# Design review: a minibinder against a TNase-like domain-containing protein

The target is a TNase-like domain-containing protein from Bacteria candidate phyla, possibly a single domain of it.

Target sequence: MSPFIVSAVSEVDAFRVMYGWKMGSRSGAFIRLANYHGPRKGNPGYEKAVKMLTALVLGKRIHVGKVVKVKGKDLVAEIFVNGRNLNEYLN

Starting binder sequence: NLEDYVNLSDEELKEVTKDPDGFDLRMSLRTLRKMGNKDIAKQVVKIVEEGGSPFDVFDFLKKNLSPKEFKRYLRENQKLHLEELQ

Computed backbone of the complex, before any changes:
Amino acid sequence: MSPFIVSAVSEVDAFRVMYGWKMGSRSGAFIRLANYHGPRKGNPGYEKAVKMLTALVLGKRIHVGKVVKVKGKDLVAEIFVNGRNLNEYLN
Amino acid sequence: NLEDYVNLSDEELKEVTKDPDGFDLRMSLRTLRKMGNKDIAKQVVKIVEEGGSPFDVFDFLKKNLSPKEFKRYLRENQKLHLEELQ
């Protein structure tokens, strides 16, 4: 279930992938980063954090590593870009 | 390398390369038309109708849009994605 192309960054820790993801009978279009909790909307640093994630992933090829869970329509997983865990760039 | 995709079967690649509800195609076309790139939009439709993957579409756009145009495409396409989700 990789790789994917990111079409939009929706939150500090979530983005939409082109054509969505499918895992067994479950499917969705959004991926949420495991083990990362950025500023919430309305708090200082939110816009900067969204811009950071956008610069890292928008229009980029990403790879899904360990899937932690499916939460509603979100795939919660470790994500790699350029061979590195995305959290290494964000923390 | 993760990009070698050694964990995907031919059937899984086929599944990943489909746009199951046409959402991504619609956003791409709206973006390209807004940018005035109607001929490129027609070619994107052809790629998707022939079973092209997201990677095929992005490779085509990178080749046929200038770097400045491609950067604009990414920004405008994201904007339409987010607006549609409201």

All structures and binding outcomes here are computed predictions, and none comes from an experiment.

## 1. Glu15 and Leu74

With aspartate in place of Glu15 and lysine in place of Leu74, computed binding goes down, so the starting binder remains the baseline. Glu15 originally forms a salt bridge with target Lys22, and Leu74 rests against target Gly59. The new design cannot be placed reliably on the target, and neither mutation can be blamed alone.

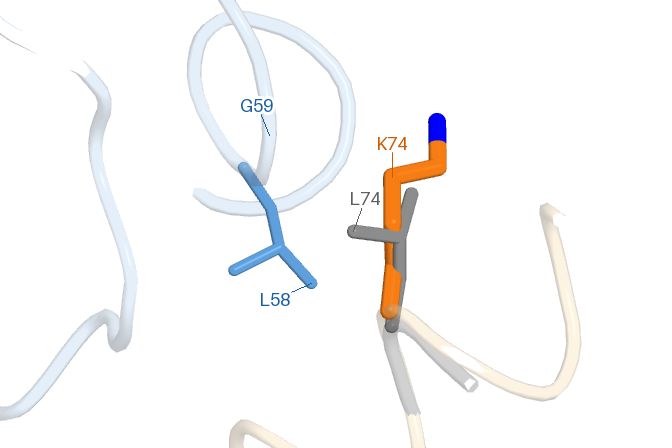
Lysine in place of Leu74 near target Leu58 and Gly59, with the old side chain gray, the new one orange and target residues blue. Here and below, any dashes link polar atoms that lie close in one sampled model; a bond that most other predictions lack is treated as absent in the text.

## 2. Phe58

Asparagine in place of Phe58 is predicted to be neutral and is not kept. From helix 4, phenylalanine touches target Ile5, Met18 and Gly59, whereas asparagine reaches only Ile5. The binder shifts, and its Gly52 loses a backbone hydrogen bond to target Tyr19. The aromatic ring appears dispensable.

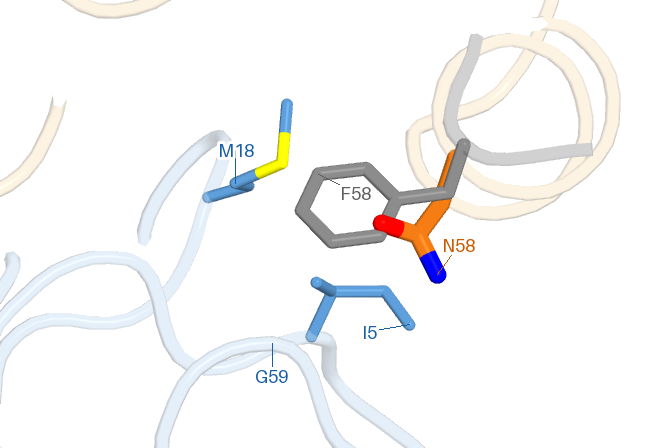
Asparagine in place of Phe58, with target Ile5, Met18 and Gly59.

## 3. Val45

Alanine in place of Val45 is predicted to improve binding, and this design becomes the baseline. Neither residue, in helix 3, makes a lasting contact with the target, so direct contacts do not explain the gain. The binder does sit differently, perhaps because the smaller side chain lets its helices resettle.

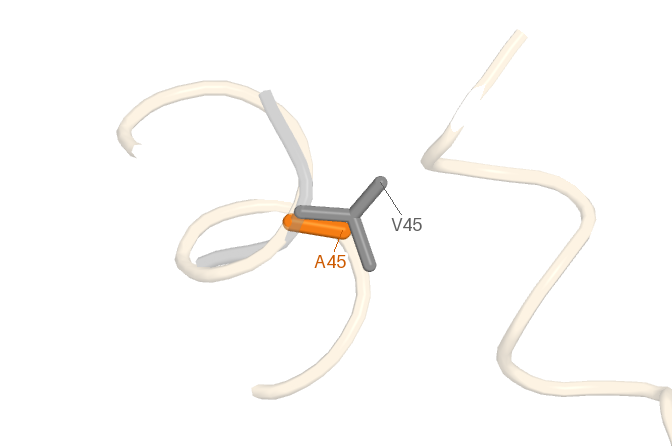
Alanine in place of Val45, with no target residue near enough to show.

## 4. Pro54 and Gln78

Combining alanine in place of Pro54 with asparagine in place of Gln78 is predicted to be strongly deleterious, and the baseline stands. Ala54 keeps proline's contacts with target Met18 and Tyr19 but loses Ile5. Asn78 still touches target Ala8 and Leu58 and hydrogen-bonds to the Val9 backbone.

Elsewhere in binder helix 5, Leu74 leaves target Leu58 and His81 loses its hydrogen bond to target Ser7. The shorter amide may pull that helix out of position, though either mutation could be responsible.

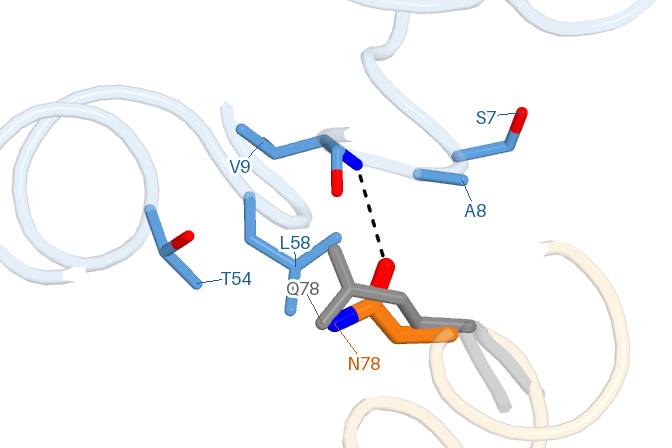
Asparagine in place of Gln78, with target Ala8, Val9 and Leu58.

## 5. Phe55 and Gln78

A design with methionine in place of Phe55 and isoleucine in place of Gln78 is far inferior by the score and is dropped. In the baseline, Phe55 lies across target Pro3, Phe4, Ile5 and Arg61, while Gln78 bonds to the backbone of target Val9. Methionine lacks the flat ring, and isoleucine's side chain cannot hydrogen-bond. Either loss could matter, but there is no dependable model of this complex.

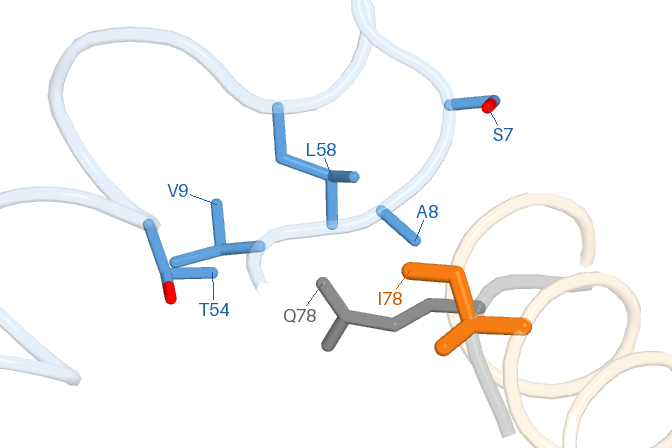
Isoleucine in place of Gln78, overlaid on the baseline pose, with target Ala8, Val9 and Leu58.

## 6. Pro20 and Phe58

With glutamine in place of Pro20 and methionine in place of Phe58, computed binding goes up, and both mutations enter the baseline. Pro20, in helix 2, only grazes target Tyr19. Gln20 lies against target Tyr19 and Gly20 and hydrogen-bonds to target Arg16. Met58 preserves the hydrophobic contact with target Ile5 and Met18 but gives up Gly59. The new polar contact is a plausible source of the gain, although neither mutation is tested alone.

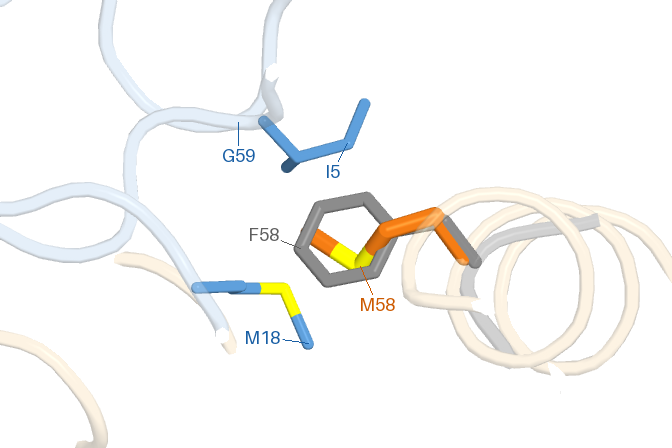
Methionine in place of Phe58, with target Ile5, Met18 and Gly59.

## 7. Gln78

Leucine in place of Gln78 is predicted to impair binding severely and is rejected. Glutamine fits against target Ala8 and Leu58 while bonding to the Val9 backbone; with leucine, no reliable binding mode emerges. Since the side chains are similar in size, the amide is probably what this exposed strand backbone needs.

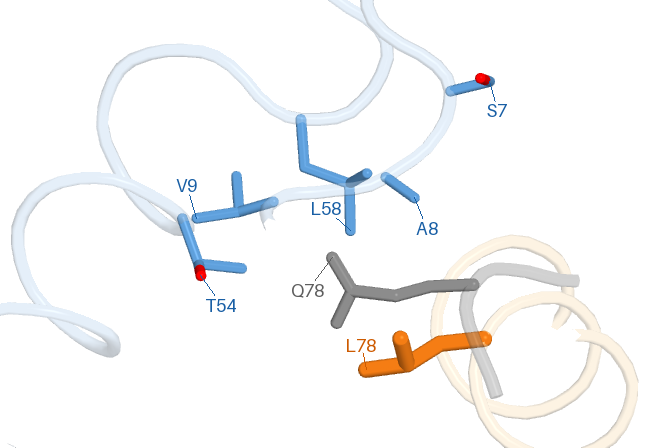
Leucine in place of Gln78, overlaid on the baseline pose, with target Ala8, Val9 and Leu58.

## 8. Leu82

Valine in place of Leu82 is predicted to be very harmful, so leucine stays. Leu82 sits against target Ser10, whereas valine only brushes Val9 and Ser10. Binder Gln78 trades packing against target Leu58 for Val9, and binder His81 loses its bond to target Ser7. A shorter, beta-branched residue may seat helix 5 less well.

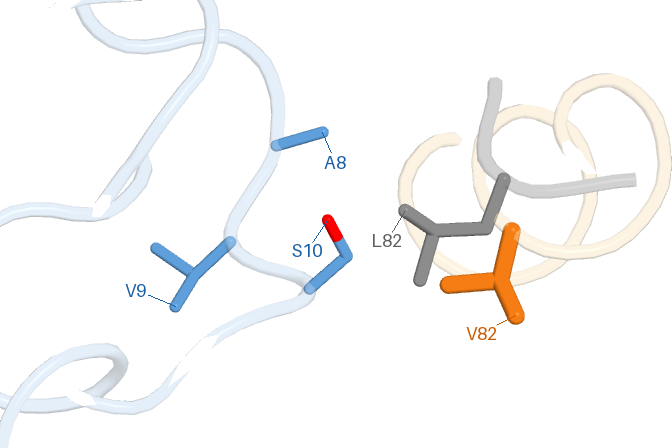
Valine in place of Leu82, with target Ala8, Val9 and Ser10.

## 9. Phe55

With arginine in place of Phe55, computed binding goes down sharply, and the baseline is unchanged. The ring's packing against target Pro3, Phe4, Ile5 and Arg61 gives way to a positive charge beside Arg61. Binder His81 also loses its hydrogen bonds to target Ser7 and Arg16. Charge repulsion and lost hydrophobic contact probably both contribute.

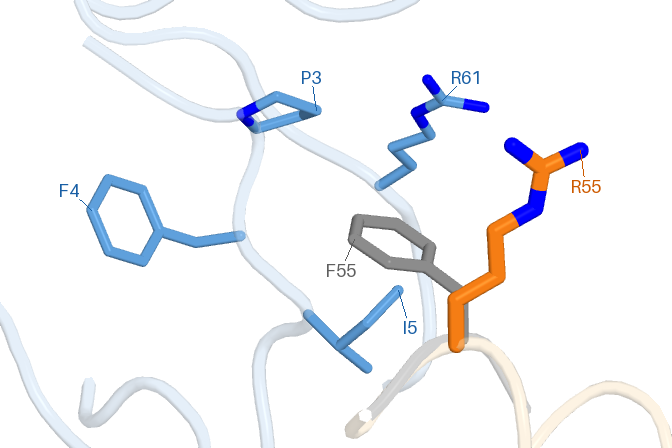
Arginine in place of Phe55, with target Pro3, Phe4, Ile5 and Arg61.

## 10. Asp24

Glutamate in place of Asp24 is predicted to be highly deleterious and is discarded. Either acid forms a salt bridge from helix 2 to target Arg16 and touches Met18 and Tyr19, but only aspartate hydrogen-bonds to the Tyr19 backbone. Binder Gly52 and His81 also lose their bonds to target Tyr19 and Arg16, respectively, and binder Pro54 leaves target Ile5. Side-chain length appears to matter even when charge is preserved.

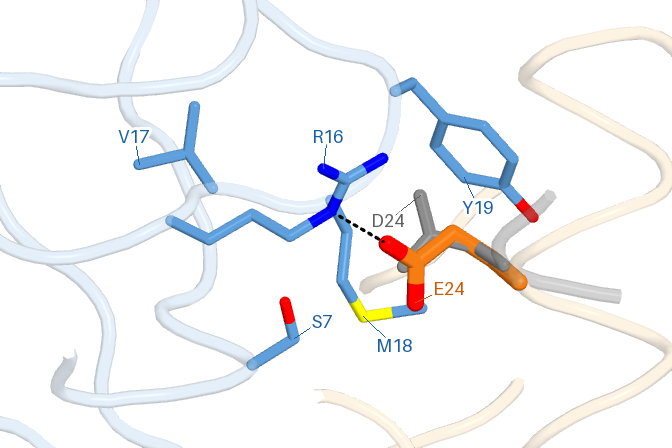
Glutamate in place of Asp24, with target Arg16, Met18 and Tyr19.

## 11. Phe23 and Leu85

Tyrosine in place of Phe23, together with alanine in place of Leu85, is inferior by the score, and neither is kept. Tyr23 leans on target Arg16 just as phenylalanine does. Ala85 no longer maintains leucine's contact with target Phe30, and binder His81 loses its bond to target Ser7. The contacts point toward position 85, but this design cannot separate the mutations.

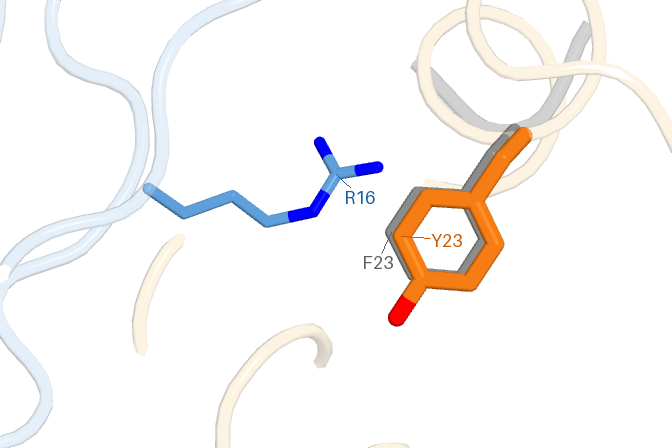
Tyrosine in place of Phe23, with target Arg16.

## 12. Val48

Alanine in place of Val48 is predicted to impair binding and is not adopted. Valine, in helix 3, lightly touches target Tyr19. Alanine has no consistent target contact, and the backbone bond from binder Gly52 to Tyr19 disappears. These modest changes leave the cause uncertain.

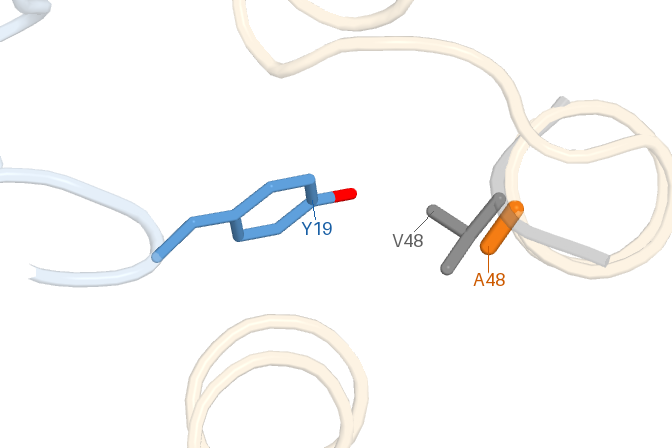
Alanine in place of Val48, with target Tyr19.

## 13. His81

Glutamine in place of His81 is predicted to be beneficial and joins the baseline. It keeps histidine's hydrogen bonds to target Ser7 and Arg16 without the ring's packing against Ser7, Ala8 and Arg16. Binder Gln20 now reaches target Ala29, and binder Leu82 reaches target Ala8. A flexible, neutral amide may let other side chains settle closer.

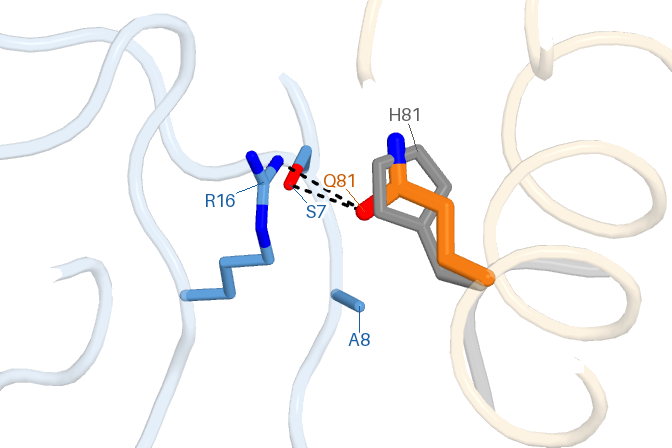
Glutamine in place of His81, with target Ser7, Ala8 and Arg16.

## 14. Leu85

Alanine in place of Leu85, now alone, is predicted to be harmful, so the baseline holds. Contact with target Phe30 becomes marginal, and binder Gln20 loses target Gly20 and Ala29. A larger hydrophobic side chain seems necessary to reach the Phe30 ring. This mutation could also account for design 11, leaving the effect of Tyr23 unresolved.

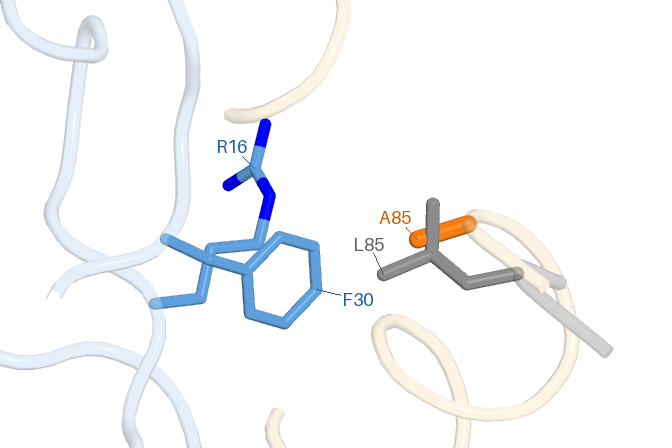
Alanine in place of Leu85, with target Arg16 and Phe30.

## 15. Gln81

With aspartate in place of Gln81, computed binding goes down steeply, and glutamine is retained. Aspartate keeps the bond to target Ser7, touches Ala8 and Arg16, and forms a salt bridge with Arg16. However, binder Gln20 loses target Gly20 and Ala29, and binder Val57 loses target Met18. The local contacts do not explain so large a drop. Possibly another acid is unwelcome where binder Asp24 already pairs with target Arg16.

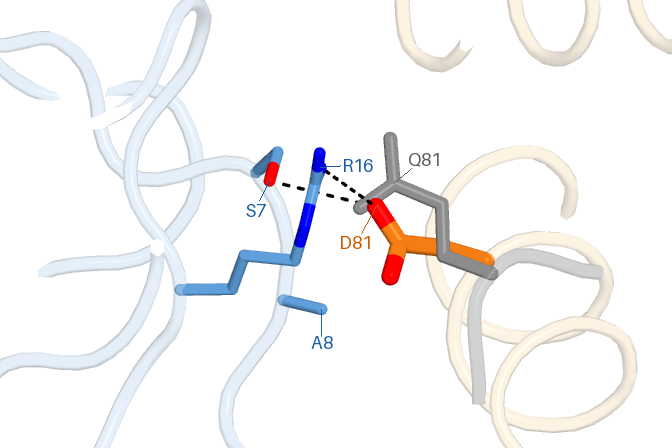
Aspartate in place of Gln81, with target Ser7, Ala8 and Arg16.

## 16. Val48

Serine in place of Val48 is predicted to be harmless, but brings no gain and is not kept. Like valine, it grazes target Tyr19. Binder Gly52 loses its bond to Tyr19 here too, so that loss alone cannot explain alanine's result in design 12. The light side-chain contact may be what matters.

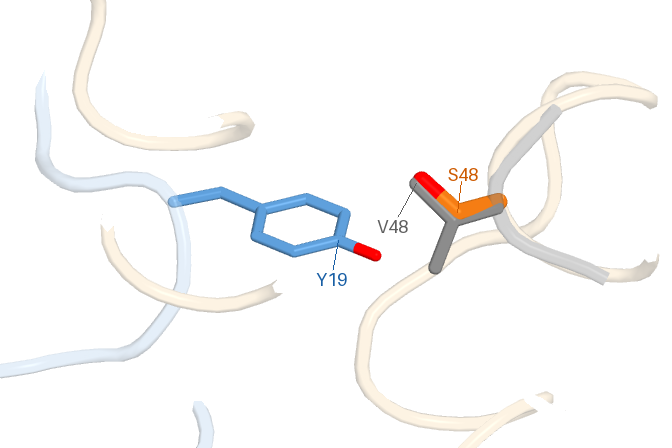
Serine in place of Val48, with target Tyr19.

## The final design

Design 13 is the best overall, with predicted binding far above that of the starting binder. It carries glutamine in place of Pro20, alanine in place of Val45, methionine in place of Phe58 and glutamine in place of His81.

Final binder sequence: NLEDYVNLSDEELKEVTKDQDGFDLRMSLRTLRKMGNKDIAKQVAKIVEEGGSPFDVMDFLKKNLSPKEFKRYLRENQKLQLEELQ

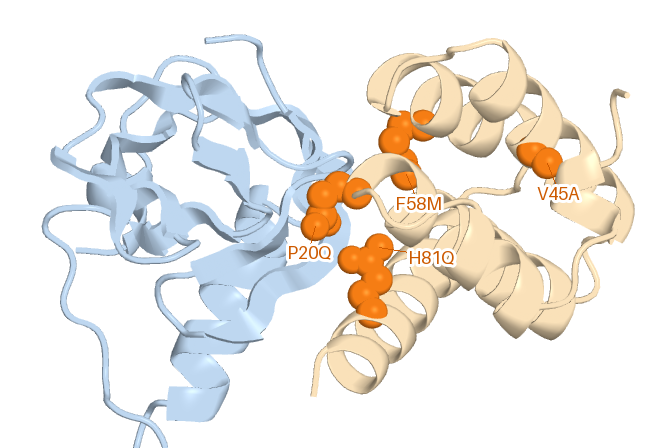
The final complex, with the target pale blue, the binder pale orange and side chains that differ from the start as orange spheres.

## What this target wants from a binder

Around target Arg16 and Tyr19, the predictions favor aspartate at binder position 24, which combines a salt bridge with a backbone hydrogen bond. They favor neutral hydrogen-bonding partners nearby: Gln81 and, tested only alongside Met58, Gln20.

Over target Pro3, Phe4, Ile5 and Met18, they favor a nonpolar binder face built from Pro54, Phe55 and Met58, of which position 58 tolerates change. Along binder helix 5, they favor Gln78 for the backbone of target Val9, with leucines at 82 and 85 to reach target Ser10 and Phe30. Away from the interface, alanine is preferred at binder position 45, while position 48, at its edge, accepts valine or serine.

In the binder, the predictions argue against a longer acid at 24, a positive charge at 55, a hydrophobic residue at 78, aspartate at 81, shorter side chains at 82 or 85, and alanine at 48.